# Reading a minibinder interface on a RecG C-terminal domain protein

A phenylalanine on one of the target's helices was the landmark of this site, touching two helices of a 64-residue minibinder. The target was a bacterial ATP-dependent DNA helicase RecG C-terminal domain-containing protein.

Target sequence: MRDGVFNVAGALLFKHEPERRLPAFVVKCASFPGTDIHTSQYADSEDIAGALRQVFKDTLAFVSRNLLRLQKDKSVNSVGEMEIPKVTLEELIVNALVHRDYFVSAPVRVFVFSDRVEIVSPGHLPNNLTVEHIKNGNSNIRNPILASFAAKMLPYRGLGTGIRRALKEHPHIDFVDYRDGNLFKAIIYRV

Starting binder: MTEEERNAKFEHDAKELEIAIVLFAGDRTEELAKEHKELYEAAAKDGTAEAQEAFVKRMIELIN

Co-folded model of the target and the binder:
């Protein structure tokens, strides 16, 4: 039994403020016309807050509308061949919302670029867990209580199952466990 | 499991339940936050493994 124990400073902070409302957790969404976030103003942006079910629906809606069906005339392929399957988006968005580190005061960030979608969540993978361990069904999740509620309320199938299903539907996904920056990133290519 | 480890888990579960209220309780958030505070304080004063486990189970039932 390795890691059932929290950081003591974190536990003391929350113990002293049990009646304090946690702020609504925000997802920050932005869409860019190019492949780079520093080159121009956003083509679209939205800060999404509220209960998790609504946050999930609104985040999915943001990404879906910004993958733009109206770009058909600019592509040699149909919109369907350039679109990321809805299942892939659902699985990776819900994973970010359920498995993020809620003790880190940072939003989930969702970026839509001309060539990819990036989903950036606070918190690297816990312990020595790697992306390959998760893909192979070996997961030690950060938020087991939240995951149990998500299974009832959202299209959540479990961390590893969700990643495998997303990859089966759309294999062009990179996962980055950035331990130095305490972030986890899913990069979904639109090709 | 040491008493310190058990108490740390209890504090984590209490906080995760508070987050669950914010994320899932909708219109019941204010009421469940008050219930959480009362039940947490009672379990913390008791300090036994049984009281800590009962608190977690009860809060899950209430949020459902």
């Amino acid at each position: 039994m390795r890691d059932g124990v929290f950081n003591v400073a974190g536990a003391l902070l929350f113990k002293h403020e049990p009646e304090r409302r946690l702020p609504a957790f925000v997802v920050k969404c932005a869409s860019f016309p190019g492949t780079d976030i520093h080159t121009s103003q956003y083509a679209d942006s939205e800060d999404i807050a509220g209960a998790l079910r609504q946050v999930f629906k609104d985040t999915l809606a943001f990404v879906s509308r910004n993958l733009l069906r109206l770009q058909k005339d600019k592509s040699v392929n149909s919109v369907g061949e350039m679109e990321i399957p809805k299942v892939t988006l659902e699985e990776l968005i819900v994973n970010a919302l359920v498995h993020r580190d809620y003790f880190v005061s940072a939003p989930v960030r969702v970026f839509v670029f001309s060539d990819r979608v990036e989903i950036v969540s606070p918190g690297h993978l816990p312990n020595n867990l790697t992306v390959e361990h998760i893909k192979n069904g070996n997961s030690n999740i950060r938020n087991p209580i939240l995951a149990s509620f998500a299974a009832k309320m959202l299209p959540y199938r479990g961390l590893g199952t969700g990643i495998r299903r997303a990859l089966k539907e759309h294999p062009h996904i990179d996962f980055v466990d950035y331990r130095d920056g305490n972030l986890f990133k899913a990069i979904i290519y639109r090709v | 499991m040491t008493e310190e480890e058990r108490n740390a888990k209890f504090e984590h579960d209490a906080k995760e339940l508070e987050i669950a209220i914010v994320l899932f309780a909708g219109d019941r958030t204010e009421e469940l936050a008050k219930e959480h505070k009362e039940l947490y304080e009672a379990a913390a004063k008791d300090g036994t493994a049984e009281a800590q486990e009962a608190f977690v189970k009860r809060m899950i039932e209430l949020i459902n």

That residue, Phe149, met binder Ala20, Phe24, Ile60 and Ile63. The binder's first helix also lay across target Leu52, Tyr102, Phe103, Ile145 and Leu146.

All structures and outcomes here were computed, not measured, and real binding may differ. Each step edited the parent, meaning the best design so far, and only improvements were carried forward.

## The rim and the Leu52 patch

Step 1 was K15Q+I60L+N64Q. Binder Lys15 had rested on target Phe103 and Ile60 on Phe149, while Asn64 hydrogen-bonded to Lys152. Following these edits, predicted binding was reduced. Gln15 and Leu60 kept the same partners, but Gln64 only grazed target Phe149 and Lys152. The lost hydrogen bond may have mattered, though the edits could not be separated.

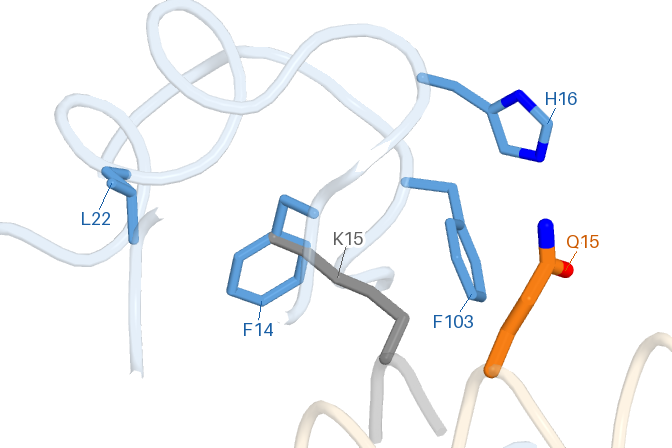
K15Q, with the old side chain in gray, the new one in orange, and target Phe14, His16, Leu22 and Phe103 in blue. Here and below, any dashes link polar atoms that lie close in one sampled model; only those that persist from model to model count as bonds in the text.

Step 2 was L23M. Binder Leu23 had touched target Leu52, Tyr102 and Leu146, with a backbone-to-backbone hydrogen bond to Leu52. Modelled against the target, the variant showed essentially no change in affinity. Met23 retained only the packing against Leu52, so the contacts did not explain this tolerance.

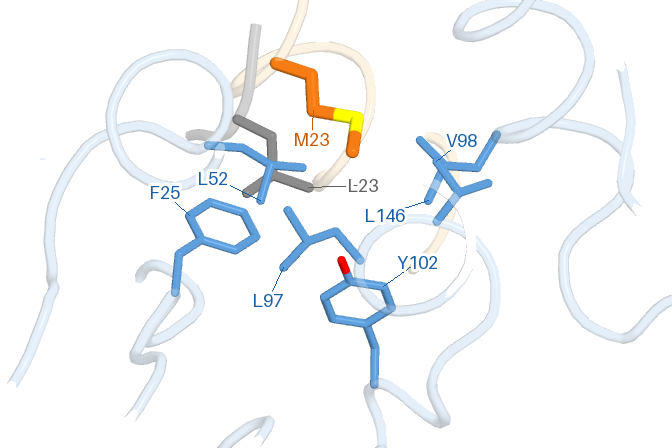
L23M among target Phe25, Leu52, Tyr102 and Leu146.

## Around Ile145 and Phe103

Step 3 was E16K. Binder Glu16 had sat against target Asn143, Ile145 and Leu146, hydrogen-bonding to the backbone of the latter two. In this binder, the edit sharply reduced predicted binding. The pose moved, and Lys16 instead touched target Phe103 and bonded to Asn143 and the Arg142 backbone. Ile145 and Leu146 lay in a helix's first turn, where free backbone NH groups favor an acceptor. Glutamate probably capped that turn, which lysine cannot do.

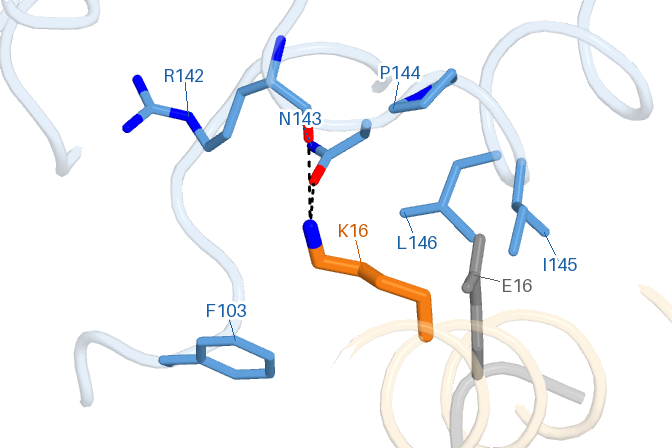
E16K beside target Phe103 and Arg142 through Leu146.

Step 4 was E16Q+E18Y+I19L. Binder Glu16 had held that turn, Glu18 had no stable partner, and Ile19 had nestled among target Phe25, Tyr102, Phe103 and Leu146. Per the model, the combination probably lowered affinity. Gln16 kept both backbone bonds and Tyr18 reached target Leu13, but Leu19 lost Phe25 and Leu146. Lost charge or poorer packing could each have contributed.

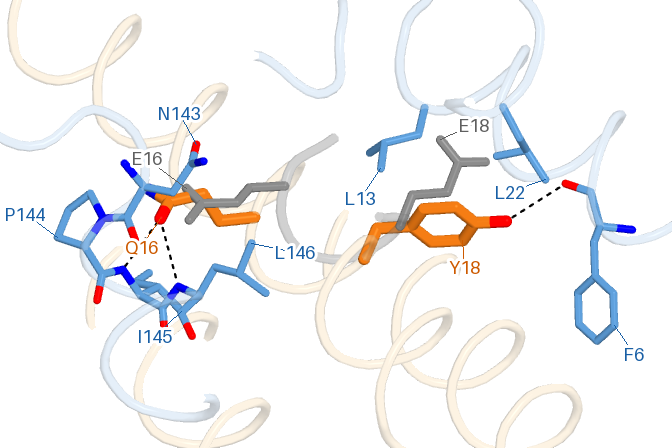
E16Q and E18Y with target Phe6, Leu13, Asn143, Ile145 and Leu146.

Step 5 was I19K+E30N+K37T. Binder Ile19 had filled that largely aromatic cluster, while Glu30 and Lys37, on the second helix, made no lasting contact. Predicted binding after these edits was far worse than the parent's. Lys19 kept only target Tyr102 and Leu146, and Thr37 brushed Phe14. Putting a charge among hydrophobic groups was the likeliest cost, although I19K was never tested alone.

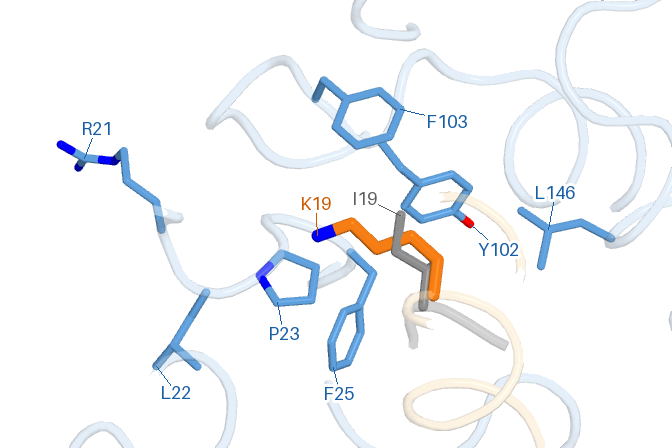
I19K near target Phe25, Tyr102, Phe103 and Leu146.

Step 6 tried E16Q alone, again replacing the glutamate bonded to target Ile145 and Leu146. Following this edit, computed binding was reduced. Gln16 preserved both hydrogen bonds, but it and binder Leu23 stopped packing against Leu146. This suggested that the negative charge itself helped, as it often does at a helix's partially positive amino end.

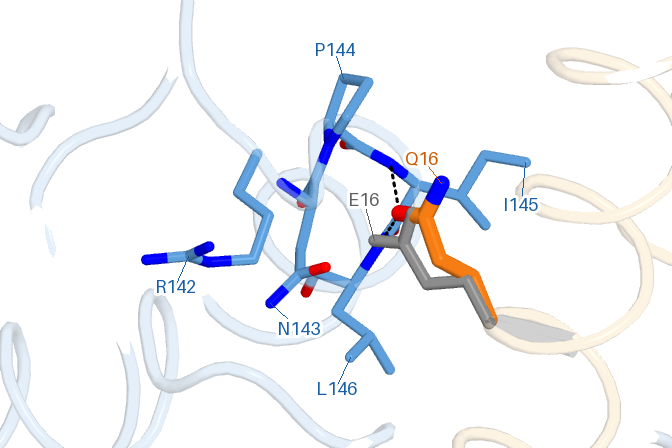
E16Q beside target Arg142 through Leu146, with the old binder overlaid on the new pose.

Step 7 was K15L, at the binder lysine lying against target Phe103. The variant registered a loss in predicted affinity. Leu15 still touched Phe103, but the binder shifted and its Leu23 lost target Tyr102 and Leu146. Hydrophobic contact alone apparently could not replace lysine's long, charged side chain.

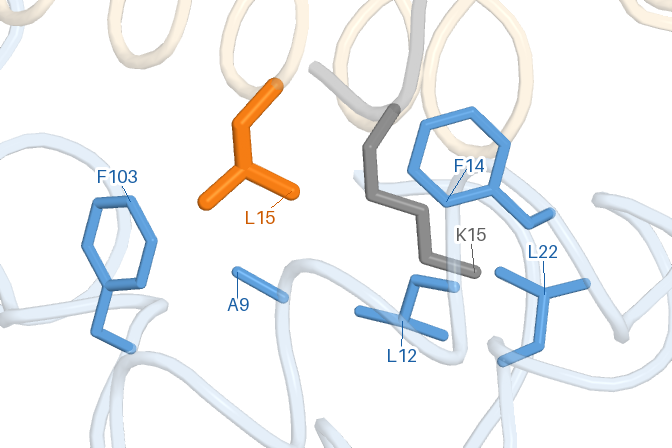
K15L with target Leu12, Phe14, Leu22 and Phe103.

Step 8 was H12R. Binder His12 had only skimmed target Phe103 and Arg142. In this binder, the edit boosted predicted binding, and the variant became the parent. Arg12 lay against Phe103 and hydrogen-bonded to Asn143 and the Arg142 backbone, while binder Phe24 gained target Leu146. Arginine's reach and multiple donors probably suited this loop.

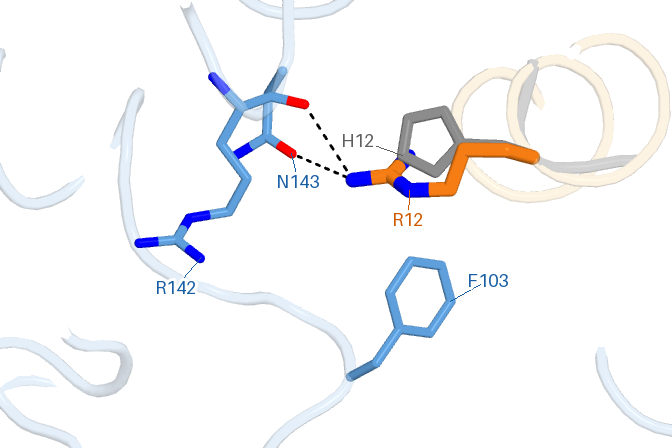
H12R with target Phe103, Arg142 and Asn143, the old binder overlaid on the new pose.

## The Phe6 flank and the supporting helices

Step 9 was Y40I. Tyr40, on the binder's second helix, had leaned on target Phe6. Per the model, the edit likely lowered affinity by a wide margin. Ile40 met target Leu13 instead, and despite some new contacts elsewhere, binder Glu16 and Ile19 lost their packing against Leu146. The large ring may have helped seat the whole binder.

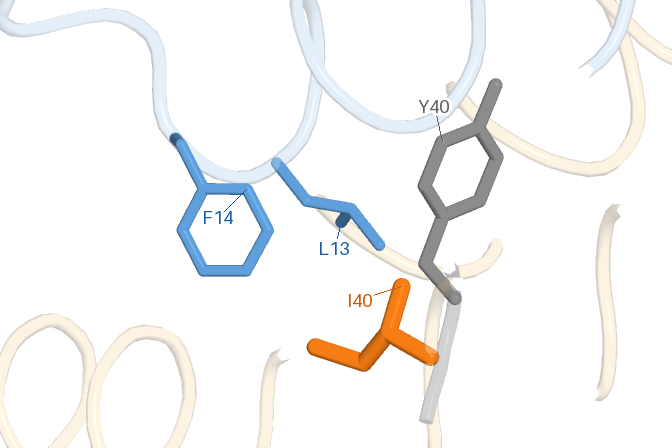
Y40I near target Leu13 and Phe14, with the old binder superimposed on the new pose.

Step 10 was A49P, at an alanine that began the binder's third helix and had no regular target partner. Expected binding afterward was on par with the parent's. Pro49 also stayed clear of the target, and a helix's first position usually tolerates proline.

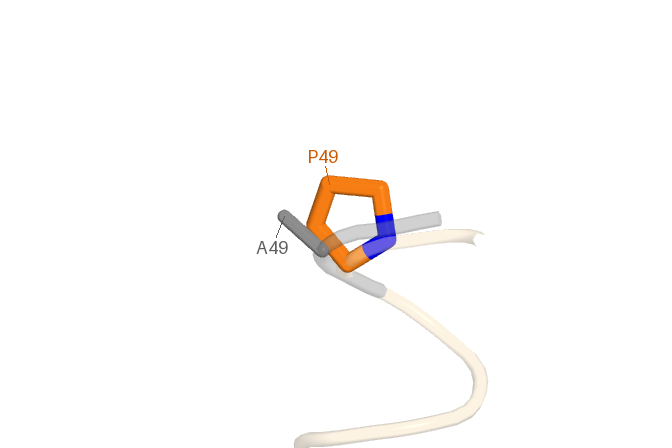
A49P, with no target residue close enough to draw.

Step 11 was T48S, in the adjoining binder loop, also away from the interface. Following this edit, predicted binding was practically unaltered. The pose shifted, but Ser48 found no partner, so the missing methyl group presumably mattered little.

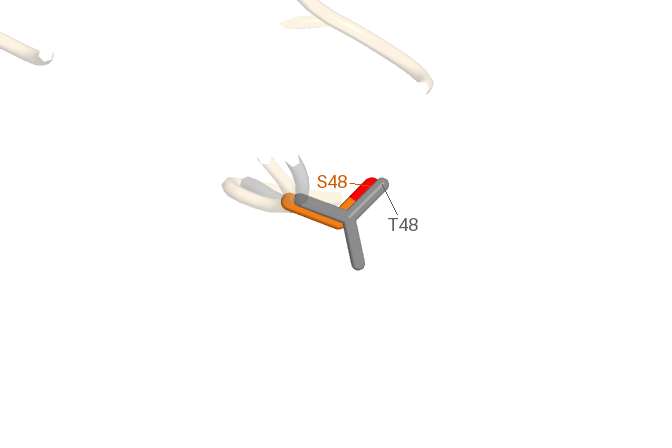
T48S, with no target residue within drawing range.

## Along the first helix's binding face

Step 12 was E16Q+A33V+K37H. Binder Glu16 had capped the target helix, while Ala33 and Lys37 lacked consistent contacts. Modelled against the target, this variant showed a large loss in affinity. Val33 reached target Leu12, and His37 remained free. Gln16 added a bond to the target Arg142 backbone, while binder Arg12 lost Phe103, Arg142 and Asn143. Glutamine may have displaced the arginine, though the other edits could have contributed.

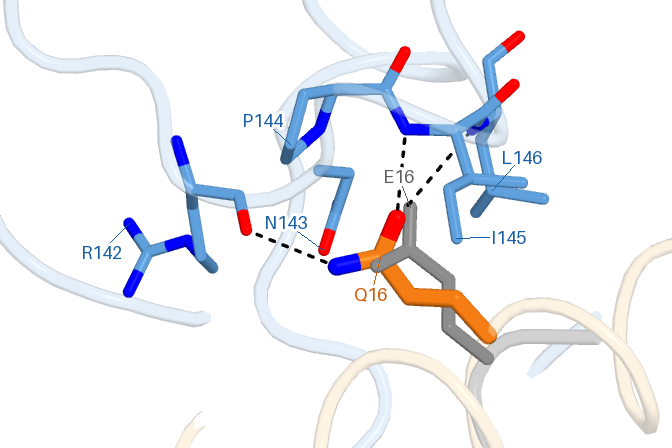
E16Q facing target Arg142 through Leu146.

Step 13 was K15R, revisiting the lysine on target Phe103. In this binder, the edit did not appreciably alter predicted binding. Arg15 kept that contact. Together with the leucine and glutamine variants, this hinted at a preference for a long, positive side chain.

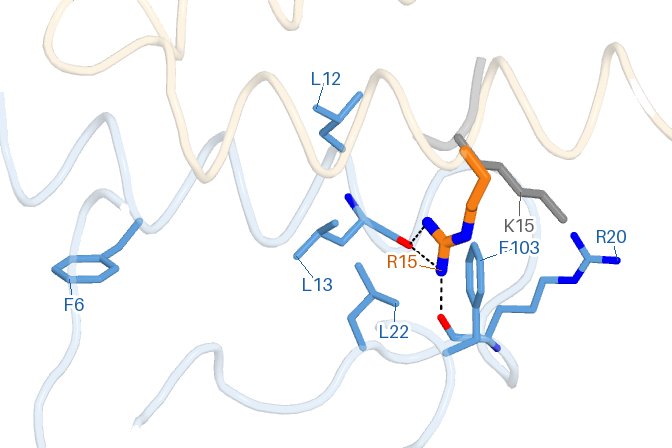
K15R with target Phe6, Arg20, Leu22 and Phe103.

Step 14 was F24Y. Binder Phe24 had been enclosed by target Leu52, Leu146, Phe149, Ala150 and Met153. Per the model, the edit probably cut affinity severely. Tyr24 hydrogen-bonded to the Leu146 backbone but lost Ala150 as the pose moved. The pocket seemed too snug and nonpolar for a hydroxyl, even one with a partner.

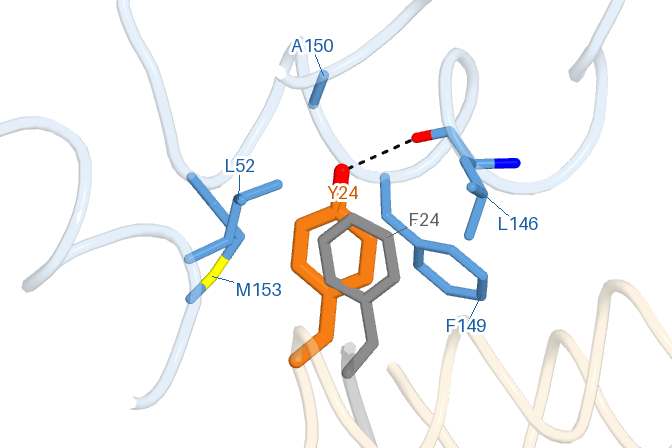
F24Y among target Leu52, Leu146, Phe149, Ala150 and Met153.

Step 15 was E18Q+V22I+T48S. In the parent, binder Glu18 touched target Phe6 and Leu13, Val22 touched Leu13, Pro18 and Phe25, and Thr48 had no partner. Predicted binding after these edits was better than the parent's, and all three were kept. Gln18 only grazed Phe6, Ile22 retained Phe25, and Ser48 stayed free, so the contacts did not explain the gain. Since T48S alone had been neutral, one or both helix edits were probably responsible.

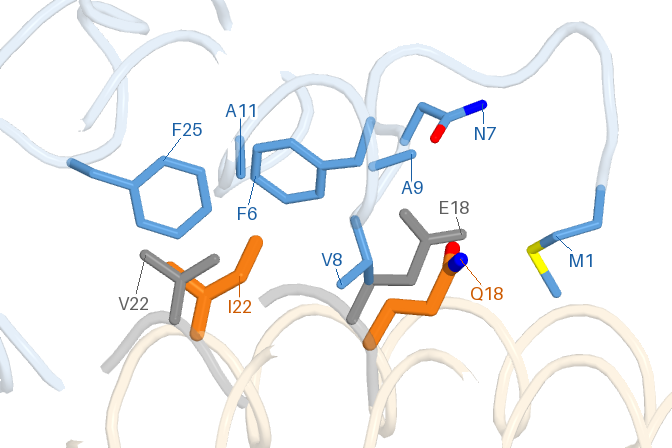
V22I and E18Q with target Phe6, Val8, Ala9 and Phe25.

## The whole interface

The best design carried H12R+E18Q+V22I+T48S. It was predicted to bind far better than the start, with a confidently modelled interface.

Final binder: MTEEERNAKFERDAKELQIAIILFAGDRTEELAKEHKELYEAAAKDGSAEAQEAFVKRMIELIN

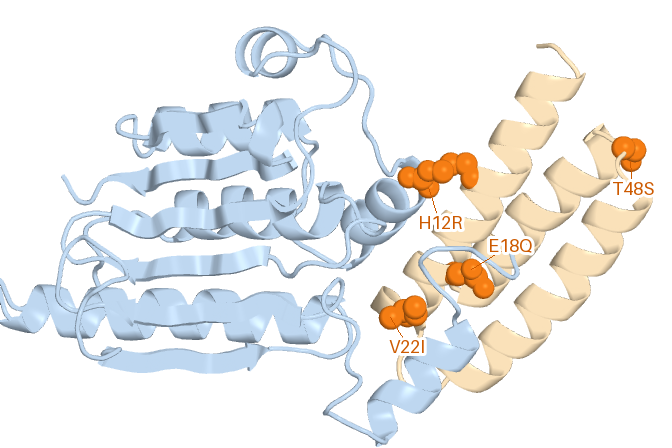
The final complex, with the target in pale blue, the binder in pale orange and the changed side chains as orange spheres.

The predictions favored a binder with glutamate at 16 to cap the target helix at Ile145 and Leu146. They also favored a hydrophobic face, with Ile19 in the aromatic cluster, leucine or methionine at 23 against target Leu52, and Phe24 in the pocket beside Phe149, a ring also covered by binder Ala20, Ile60 and Ile63.

Around that core, they preferred lysine or arginine at 15, and Gln18 together with Ile22. Arg12 and Tyr40 were favored too, although neither was among the final model's steady contacts. The changes to avoid were neutralizing or reversing the charge at 16, adding a hydroxyl at 24, putting leucine at 15 or isoleucine at 40 and, less certainly, placing a charge at 19.